The target is a bacterial C_GCAxxG_C_C family protein.

Target sequence: MGQEKAGRVDEQSVKAVGAFGGGIAGSGGACGILLGAVAMISSLYSRSSLEEKEDPRMWLLSHKFMKKFDELTRDHGSVNCCDIARVDWRNREEVKKYYADPEGRRRICVELVGESAQYLGDLLQEQEGK

Starting minibinder: HHRRPLSIATIIKIVGKAMKAAVKIARGEEVEEDEELDEDEKEVKKEAIRLIRELGLLNDPAVSMFRLLMELYLRNN

Predicted starting complex, target first:
């Protein structure tokens, strides 16, 4: 069945990305959307053993996604969570405000998910045609 | 003949649509039907919206996208 070769997703892969939130463990670094998207690309195309040949699509698609994400986040100042969400995750009052206001910066993050998922889907759909 | 299972690319696009729909529902807004989706795709979208709302995924959207994508892929493949 072709699904077994379309990418291996298991419980461990899902657990591995859990700490990407808040820009990597709440540090305000690279947005978890970016990290999650490249983790998805990696889960589909990376090798699981050093003896395997790398599929060049892992790097190709990851670089393309990175470029697109730079464009999507340019108006926020960077790809980093601290610039997109504008929350210092070490500051409890800022975190409280972020979660309490559905129309604030959290909305921007949700909209970014939608745009990112659409682009990622387009990238992957293009590869199905090859 | 039927089209099952859905490709990962299709599931990813549906997740994007489901996130936008979940936001509208939380705001009390109407969600328009996606006429471009077939019946199987619409069902996955409904499942995604339910998961987003029940699991509170709008509270942590960045990591939630990857987790939702993986969950839907596993359930439909």
């Amino acid at each position: 069945m072709g699904q077994e070769k379309a990418g291996r997703v298991d419980e461990q892969s899902v657990k591995a990305v859990g700490a990407f939130g808040g820009g990597i463990a709440g540090s305000g670094g690279a947005c978890g959307i970016l990290l999650g998207a490249v983790a998805m690309i990696s889960s589909l195309y990376s090798r699981s053993s050093l003896e395997e040949k790398e599929d060049p699509r892992m790097w190709l698609l990851s670089h393309k996604f990175m470029k697109k994400f730079d464009e999507l986040t340019r108006d926020h100042g960077s790809v980093n969570c601290c610039d997109i969400a504008r929350v210092d995750w070490r500051n409890r009052e800022e975190v409280k405000k972020y979660y309490a206001d559905p129309e604030g910066r959290r909305r921007i993050c949700v909209e970014l998910v939608g745009e990112s998922a659409q682009y990622l889907g387009d990238l992957l759909q293009e590869q199905e045609g090859k | 003949h039927h089209r099952r299972p859905l490709s990962i690319a299709t599931i990813i696009k549906i997740v994007g649509k489901a996130m936008k729909a979940a936001v509208k529902i939380a705001r009390g807004e109407e969600v328009e039907e996606d006429e471009e989706l077939d019946e199987d795709e619409k069902e996955v979208k409904k499942e995604a919206i339910r998961l987003i709302r029940e699991l509170g995924l709008l509270n942590d959207p960045a990591v939630s996208m990857f987790r939702l994508l993986m969950e839907l892929y596993l359930r439909n493949n």

All structures and binding effects described here are computed predictions, not laboratory measurements.

What happens when the binder takes leucine 58 to isoleucine, leucine 69 to methionine and asparagine 77 to histidine? Leu58, in a loop, rests on target Val110, and Leu69, in helix 3, on target Met40. Terminal Asn77 has no stable partner.

Prediction: Binding is predicted to stay about the same, leaving the starting design as the current lead. Met69 adds a contact with target Ala117, Ile58 only grazes the surface, and His77 stays free. Small gains and losses may cancel.

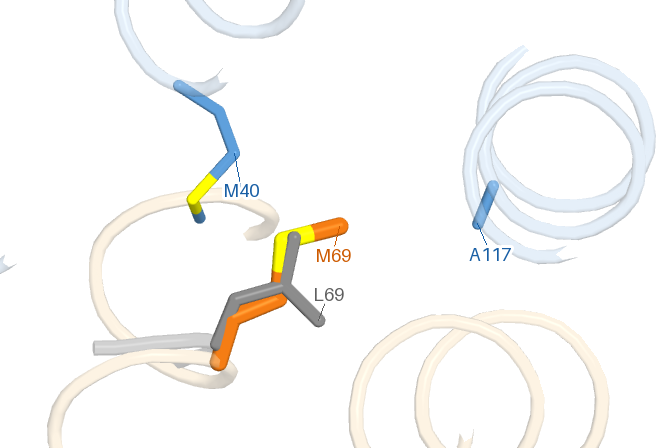
Leucine 69 to methionine beside target Met40 and Ala117, with the old side chain gray, the new one orange and target residues blue. In every panel, a dashed line is a polar contact in that particular model; some don't hold up in repeat predictions, and the text doesn't count them.

How does isoleucine 12 to tyrosine fare? From binder helix 1, Ile12 touches target Met40, Ala117, Leu120 and Gly121.

Prediction: The mutation makes little difference to predicted binding and is not kept. Tyr12 retains target Met40 and Leu120, so its ring may be an adequate hydrophobic substitute.

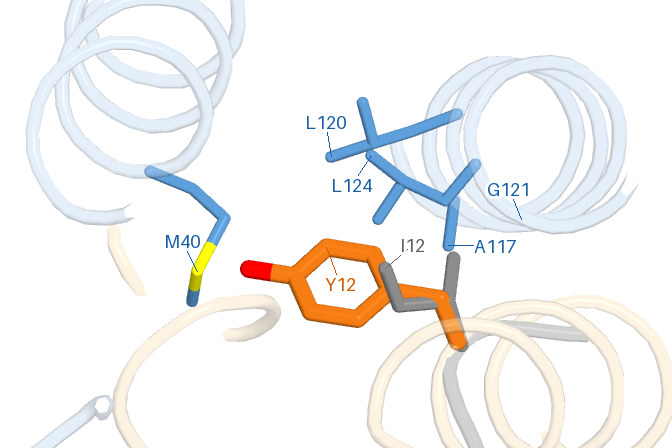
Isoleucine 12 to tyrosine among target Met40, Ala117, Leu120 and Gly121.

What about valine 23 to serine? Further along helix 1, the binder's Val23 leans against target Arg107.

Prediction: This mutant is predicted to strengthen binding greatly and becomes the current lead. Ser23 itself just brushes target Val110, but binder Lys20 gains a salt bridge to target Glu111, and binder Lys13 and Arg27 settle against target Gln118 and Glu103, respectively. Valine branches close to the backbone and is an awkward fit in helices, so removing it may let helix 1 sit better.

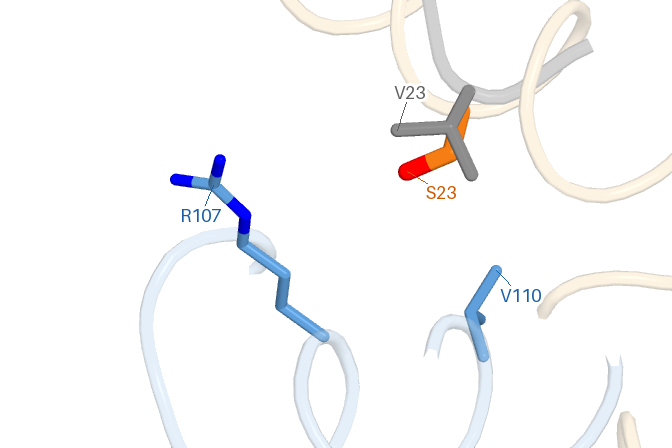
Valine 23 to serine near target Arg107 and Val110.

What follows from lysine 20 to phenylalanine with glutamate 29 to methionine? Binder Lys20, in helix 1, lies over target Gly114 and forms salt bridges with Glu111 and Glu115. The binder's loop residue Glu29 sits near a like charge, target Glu103.

Prediction: The pair is predicted to weaken binding and is dropped. Phe20 covers the same target residues without pairing with their charges, and Met29 finds no lasting contact. The lost salt bridges are a likely cost, though neither mutation is tested alone.

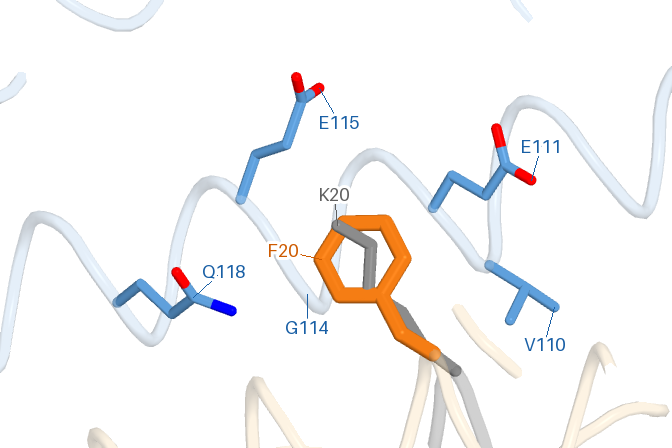
Lysine 20 to phenylalanine facing target Glu111, Gly114 and Glu115.

How does helix 1 respond to lysine 13 to glutamate, glycine 16 to alanine and arginine 27 to lysine? Lys13 makes a salt bridge to target Asp122 and a hydrogen bond to target Gln125. Gly16 skims target Gly114 and Ala117, and Arg27 pairs with target Glu103.

Prediction: These mutations are predicted to impair binding severely, and the current lead stands. The binder cannot be placed reliably, so there are no new contacts to interpret. Glu13 might repel target Asp122, and Ala16 might crowd a close approach between helices.

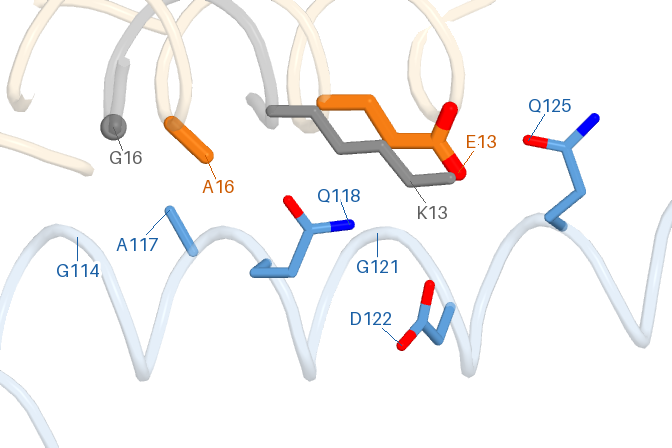
Lysine 13 to glutamate and glycine 16 to alanine, with target Gly114, Ala117, Asp122 and Gln125.

What does serine 23 to tryptophan do? In the current lead, this small helix 1 residue makes only glancing contact with target Val110.

Prediction: Predicted binding holds roughly level, so serine stays. Trp23 spreads over target Arg106, Arg107 and Val110, while binder Lys20 loses its bridge to target Glu111. Since such a large residue matches serine, the earlier gain probably reflects the removal of valine more than a need for smallness.

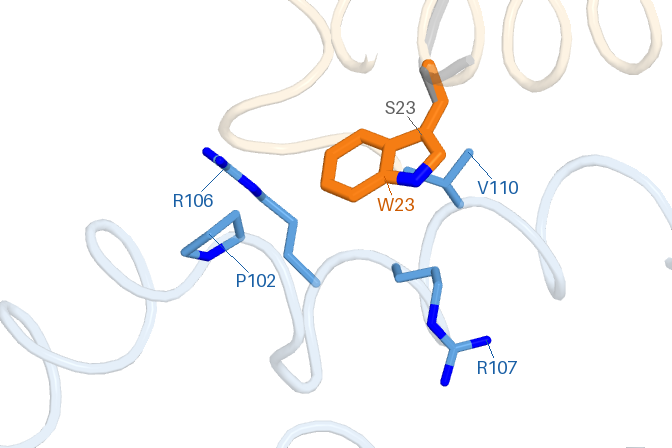
Serine 23 to tryptophan beside target Arg106, Arg107 and Val110.

What comes of arginine 27 to threonine plus glutamate 29 to glutamine? Binder Arg27, in helix 1, pairs with target Glu103 but lies near the target's positive Arg107. In the adjoining loop, binder Glu29 is close to that same negative Glu103.

Prediction: No clear change in binding is predicted, and neither mutation is kept. Thr27 touches target Pro102 and Glu103, and Gln29 hydrogen-bonds to target Arg107. Relief from like charges may offset the lost salt bridge.

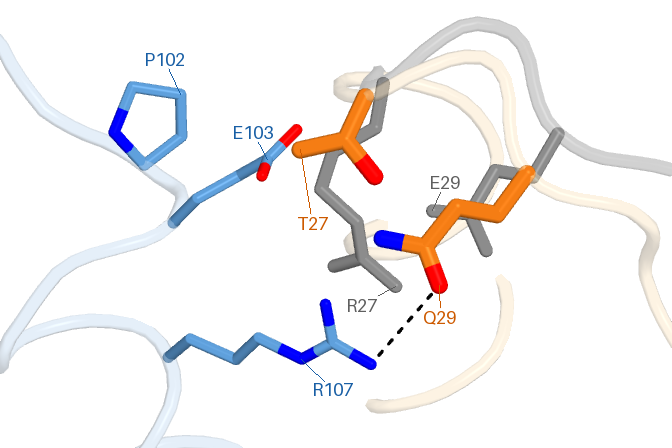
Arginine 27 to threonine and glutamate 29 to glutamine near target Pro102, Glu103 and Arg107.

And proline 61 to alanine with methionine 70 to leucine? The binder's loop residue Pro61 sits against target Cys109 and Val110, while Met70, in helix 3, meets target Asp10 and Val14.

Prediction: Together they are predicted to weaken binding sharply, and both are discarded. Ala61 shifts to target Val113, Leu70 adds target Glu11, and binder Lys20 loses its bridge to target Glu111. Proline's rigid ring may hold the loop in shape, although the branched leucine could also be responsible.

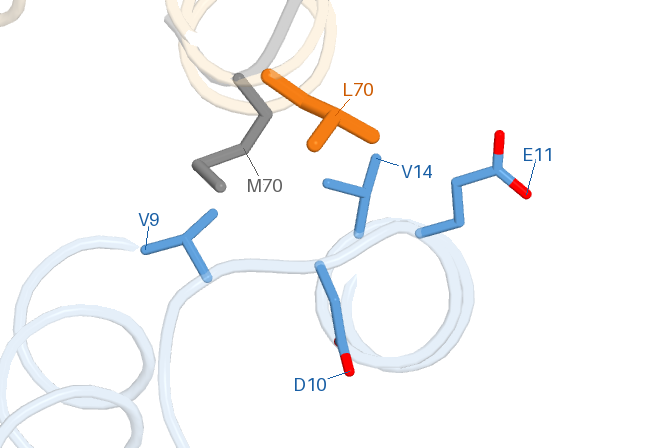
Methionine 70 to leucine beside target Asp10, Glu11 and Val14.

What if alanine 26 to glutamate, alanine 62 to glutamate and leucine 69 to isoleucine come together? In the binder, Ala26 of helix 1 has no regular partner, loop residue Ala62 touches target Gly32 and Ile33, and Leu69 of helix 3 touches target Met40.

Prediction: The combination is predicted to improve binding, and all three enter the current lead. Glu26 meets target Pro102 and forms a salt bridge with target Arg106. Glu62 hydrogen-bonds to the backbone of target Gly22 and Gly32, and Ile69 keeps target Met40. Glycines leave backbone NH groups accessible, which suits a carboxylate, but either glutamate could be contributing and no mutation is isolated.

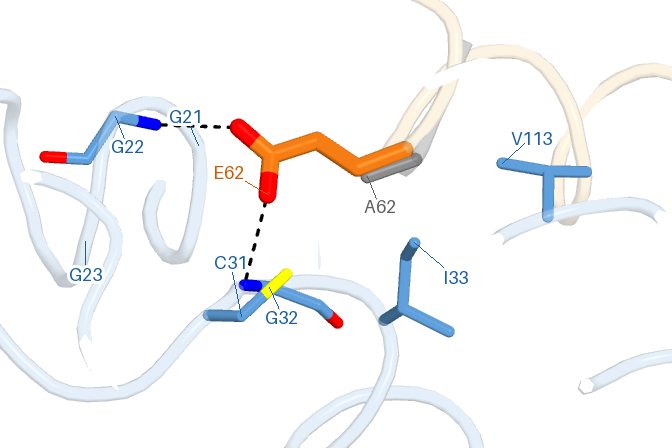
Alanine 62 to glutamate among target Gly21, Gly22, Gly32 and Ile33.

How does methionine 70 to arginine compare? The binder's Met70, in helix 3, now lies against target Val9, Asp10 and Val14.

Prediction: Binding is predicted to be much the same, so methionine remains. Arg70 hydrogen-bonds to the backbone of target Val9 and touches target Glu11 and Val14. Its long, flexible stem may stand in for methionine.

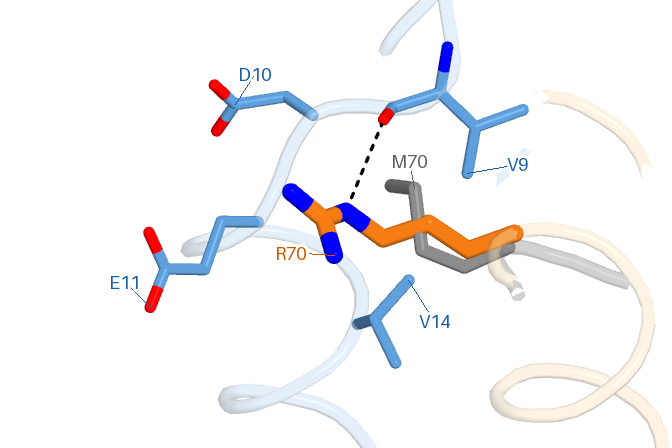
Methionine 70 to arginine near target Val9, Asp10, Glu11 and Val14.

What is the effect of alanine 9 to lysine, glutamate 62 to tyrosine and valine 63 to tyrosine? Binder Ala9, in helix 1, nestles against target Gly121, Leu124 and Gln125. In the binder's loop, Glu62 bonds to target Gly22 and Gly32, and Val63 grazes target Val17, Gly18 and Gly21.

Prediction: This mutant is predicted to impair binding greatly and is set aside. Lys9 pairs with target Glu128, which loses its hydrogen bond to binder Ser7. Tyr62 trades the bonds to the glycines for one to the backbone of target Val17, and Tyr63 meets target Gly18. Either disrupted site could account for the loss.

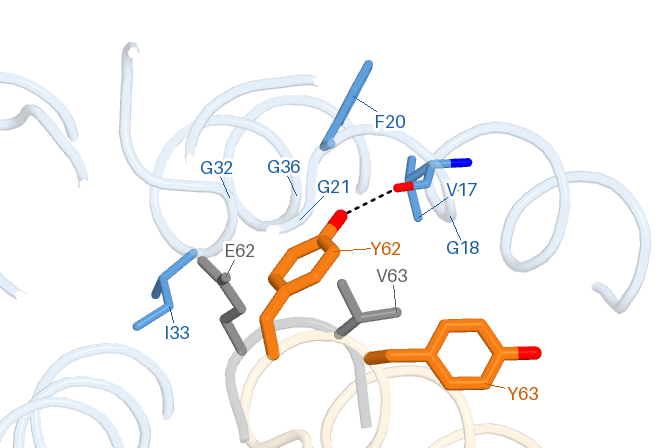
Glutamate 62 to tyrosine and valine 63 to tyrosine, with target Val17, Gly18, Phe20 and Gly32.

Where do serine 23 to aspartate, asparagine 59 to aspartate and glutamate 62 to glycine take the binder? Ser23, in helix 1, lightly touches target Val110. Among the loop residues, Asn59 rests on target Tyr99 and Glu62 bonds to the target's glycines.

Prediction: The three are predicted to weaken binding, so none carries forward. Asp23 contacts target Val110 and Asp59 gains a salt bridge to target Arg106, but Gly62 hardly reaches the target. Losing the glutamate's hydrogen bonds plausibly outweighs the additions.

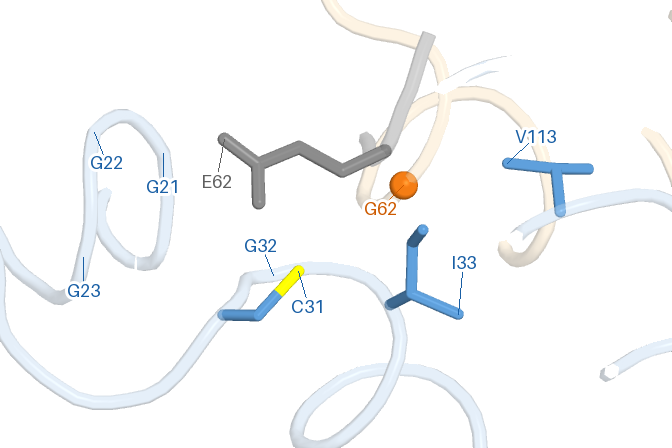
Glutamate 62 to glycine beside target Gly22, Gly32, Ile33 and Val113.

What does alanine 9 to lysine do alone? The methyl group of binder Ala9 faces target Gly121, Leu124 and Gln125 from helix 1.

Prediction: By itself, the mutation is predicted to weaken binding greatly, and alanine stays. Lys9 again forms a salt bridge with target Glu128, while binder Ser7 loses its bond to that residue and binder Ile12 loses target Gly121. A long side chain probably fits poorly between these helices. It could also explain the earlier mutant containing Lys9, which therefore says little about its two tyrosines.

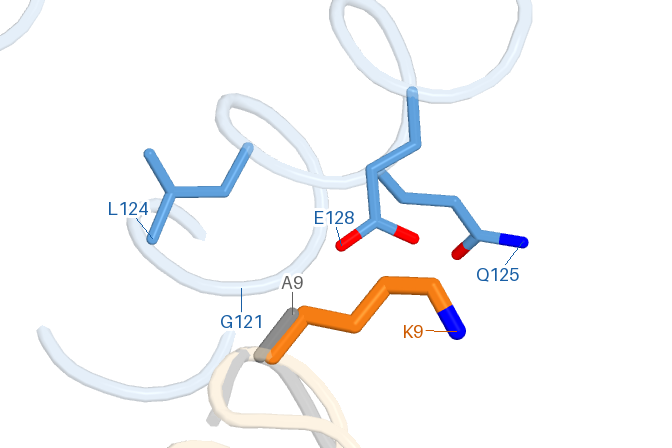
Alanine 9 to lysine facing target Gly121, Leu124, Gln125 and Glu128.

How about isoleucine 12 to alanine with asparagine 59 to tyrosine? Binder Ile12, in helix 1, contacts target Met40, Ala117, Leu120 and Gly121, and the loop's Asn59 contacts target Tyr99.

Prediction: This pair is predicted to strengthen binding and joins the current lead. Tyr59 lies against target Tyr99 and Arg106, Ala12 only skims the target, and binder Glu62 gains a hydrogen bond to the backbone of target Gly23. The aromatic ring may add useful packing, or the smaller alanine may let the binder settle differently.

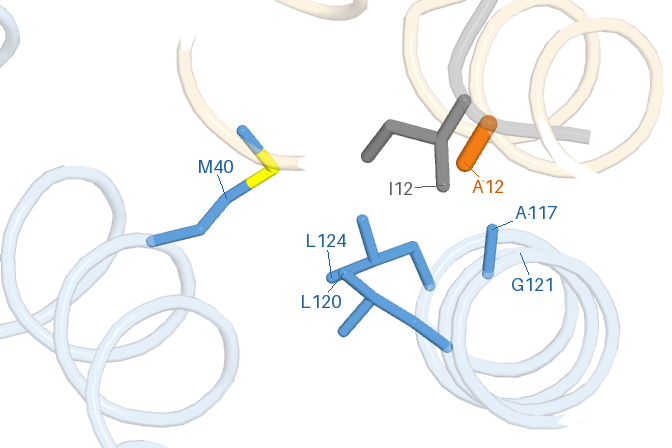
Isoleucine 12 to alanine near target Met40, Ala117, Leu120 and Gly121.

What changes with isoleucine 8 to phenylalanine? Early in binder helix 1, Ile8 touches the target's hydrophobic Met40 and Leu44.

Prediction: Modelled binding is essentially unchanged, and isoleucine is retained. Phe8 has the same partners, suggesting that this patch accepts either hydrophobic shape.

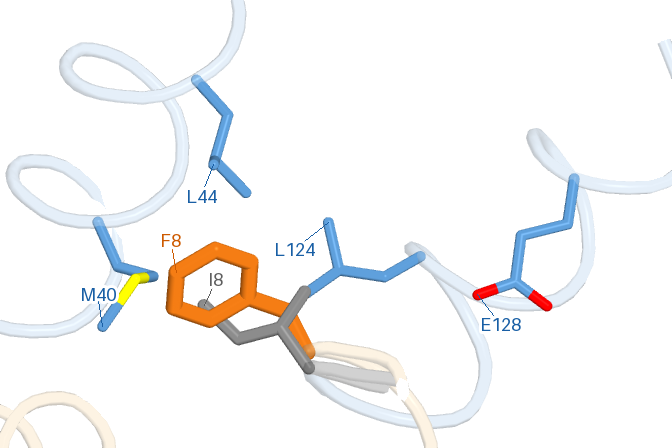
Isoleucine 8 to phenylalanine beside target Met40 and Leu44.

How do tyrosine 59 to aspartate, methionine 65 to phenylalanine and leucine 74 to lysine play out? The binder's loop residue Tyr59 meets target Tyr99 and Arg106. In helix 3, Met65 fits among target Ile33, Ala37, Val113, Ser116 and Ala117, while Leu74 brushes target Asp10.

Prediction: The current lead holds, as this mutant is predicted to impair binding. Asp59 pairs with target Arg106 and Lys74 has no stable partner. Phe65 gains target Gly36 but loses Ser116 and Ala117, and binder Glu62 loses its bond to target Gly23. A rigid ring may fit this pocket less well than methionine, though losing Tyr59 could matter too.

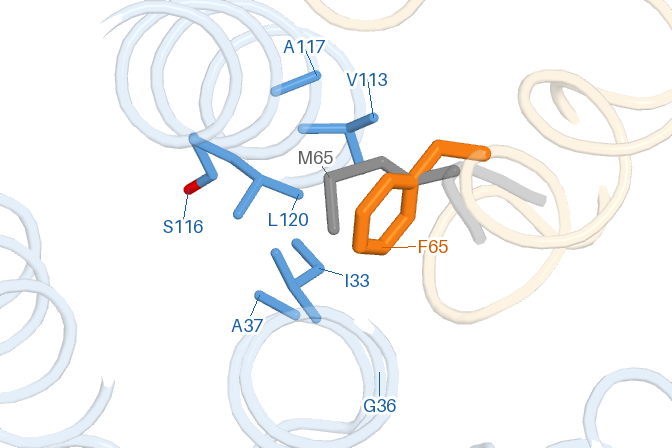
Methionine 65 to phenylalanine among target Ile33, Gly36, Ala37, Val113, Ser116 and Ala117.

What results from isoleucine 8 to tyrosine, glutamate 62 to leucine and leucine 74 to asparagine? Binder Ile8, in helix 1, touches target Met40 and Leu44. The loop's Glu62 bonds to the backbone of target Gly22, Gly23, Gly32 and Ile33, and Leu74, in helix 3, grazes target Asp10.

Prediction: These mutations are predicted to weaken binding severely and are not adopted. Tyr8 keeps its partners and adds a hydrogen bond to the backbone of target Val9, while Asn74 just reaches target Arg8. Leu62 retains only target Gly21. Its side chain cannot accept hydrogen bonds, making it the likeliest cause, though not an isolated one.

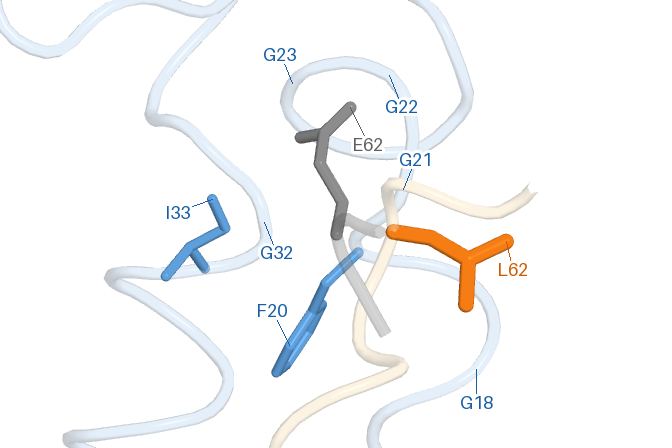
Glutamate 62 to leucine beside target Gly21, Gly22, Gly23, Gly32 and Ile33.

The best design overall carries isoleucine 12 to alanine, valine 23 to serine, alanine 26 to glutamate, asparagine 59 to tyrosine, alanine 62 to glutamate and leucine 69 to isoleucine. It is predicted to bind far better than the starting design, with a confidently modelled interface.

Final minibinder: HHRRPLSIATIAKIVGKAMKAASKIERGEEVEEDEELDEDEKEVKKEAIRLIRELGLLYDPEVSMFRLIMELYLRNN

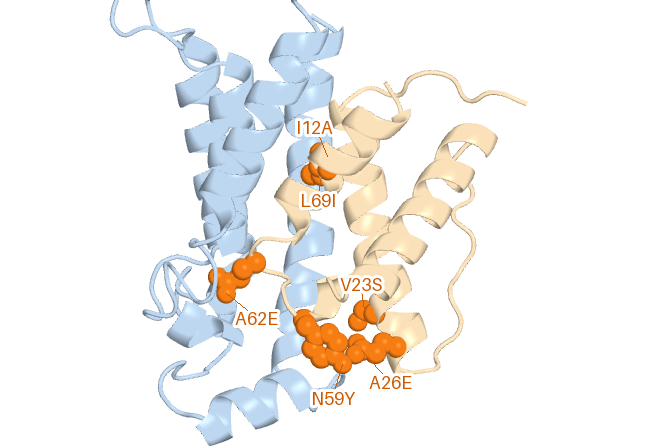
The final complex, with the target pale blue, the binder pale orange and side chains that differ from the start as orange spheres.

Against this target, the predictions favor a hydrophobic center with matched charges around it. Binder Ile8, Phe66, Ile69 and Met70 gather around target Met40, flexible Met65 sits between target Ile33 and Ala117, and Pro61 rests on target Cys109 and Val110. Along helix 1, binder Lys13, Lys20 and Glu26 pair with target Asp122, Glu115 and Arg106, respectively.

They also favor a small residue at binder position 9, and serine or tryptophan over valine at 23, both supported by single mutations. Combined mutations point to a glutamate at 62 to engage the target's glycine-rich backbone and, more tentatively, a tyrosine at 59. Binder positions 8, 12 and 70 tolerate some variety.

The clearest things to avoid in the binder are lysine at 9 and valine at 23. Replacing Lys13, Gly16, Lys20, Pro61, Glu62 or Met65 also looks risky, although each is changed only alongside other residues. A new salt bridge does not ensure stronger predicted binding, especially when existing hydrogen bonds and close packing are lost with it.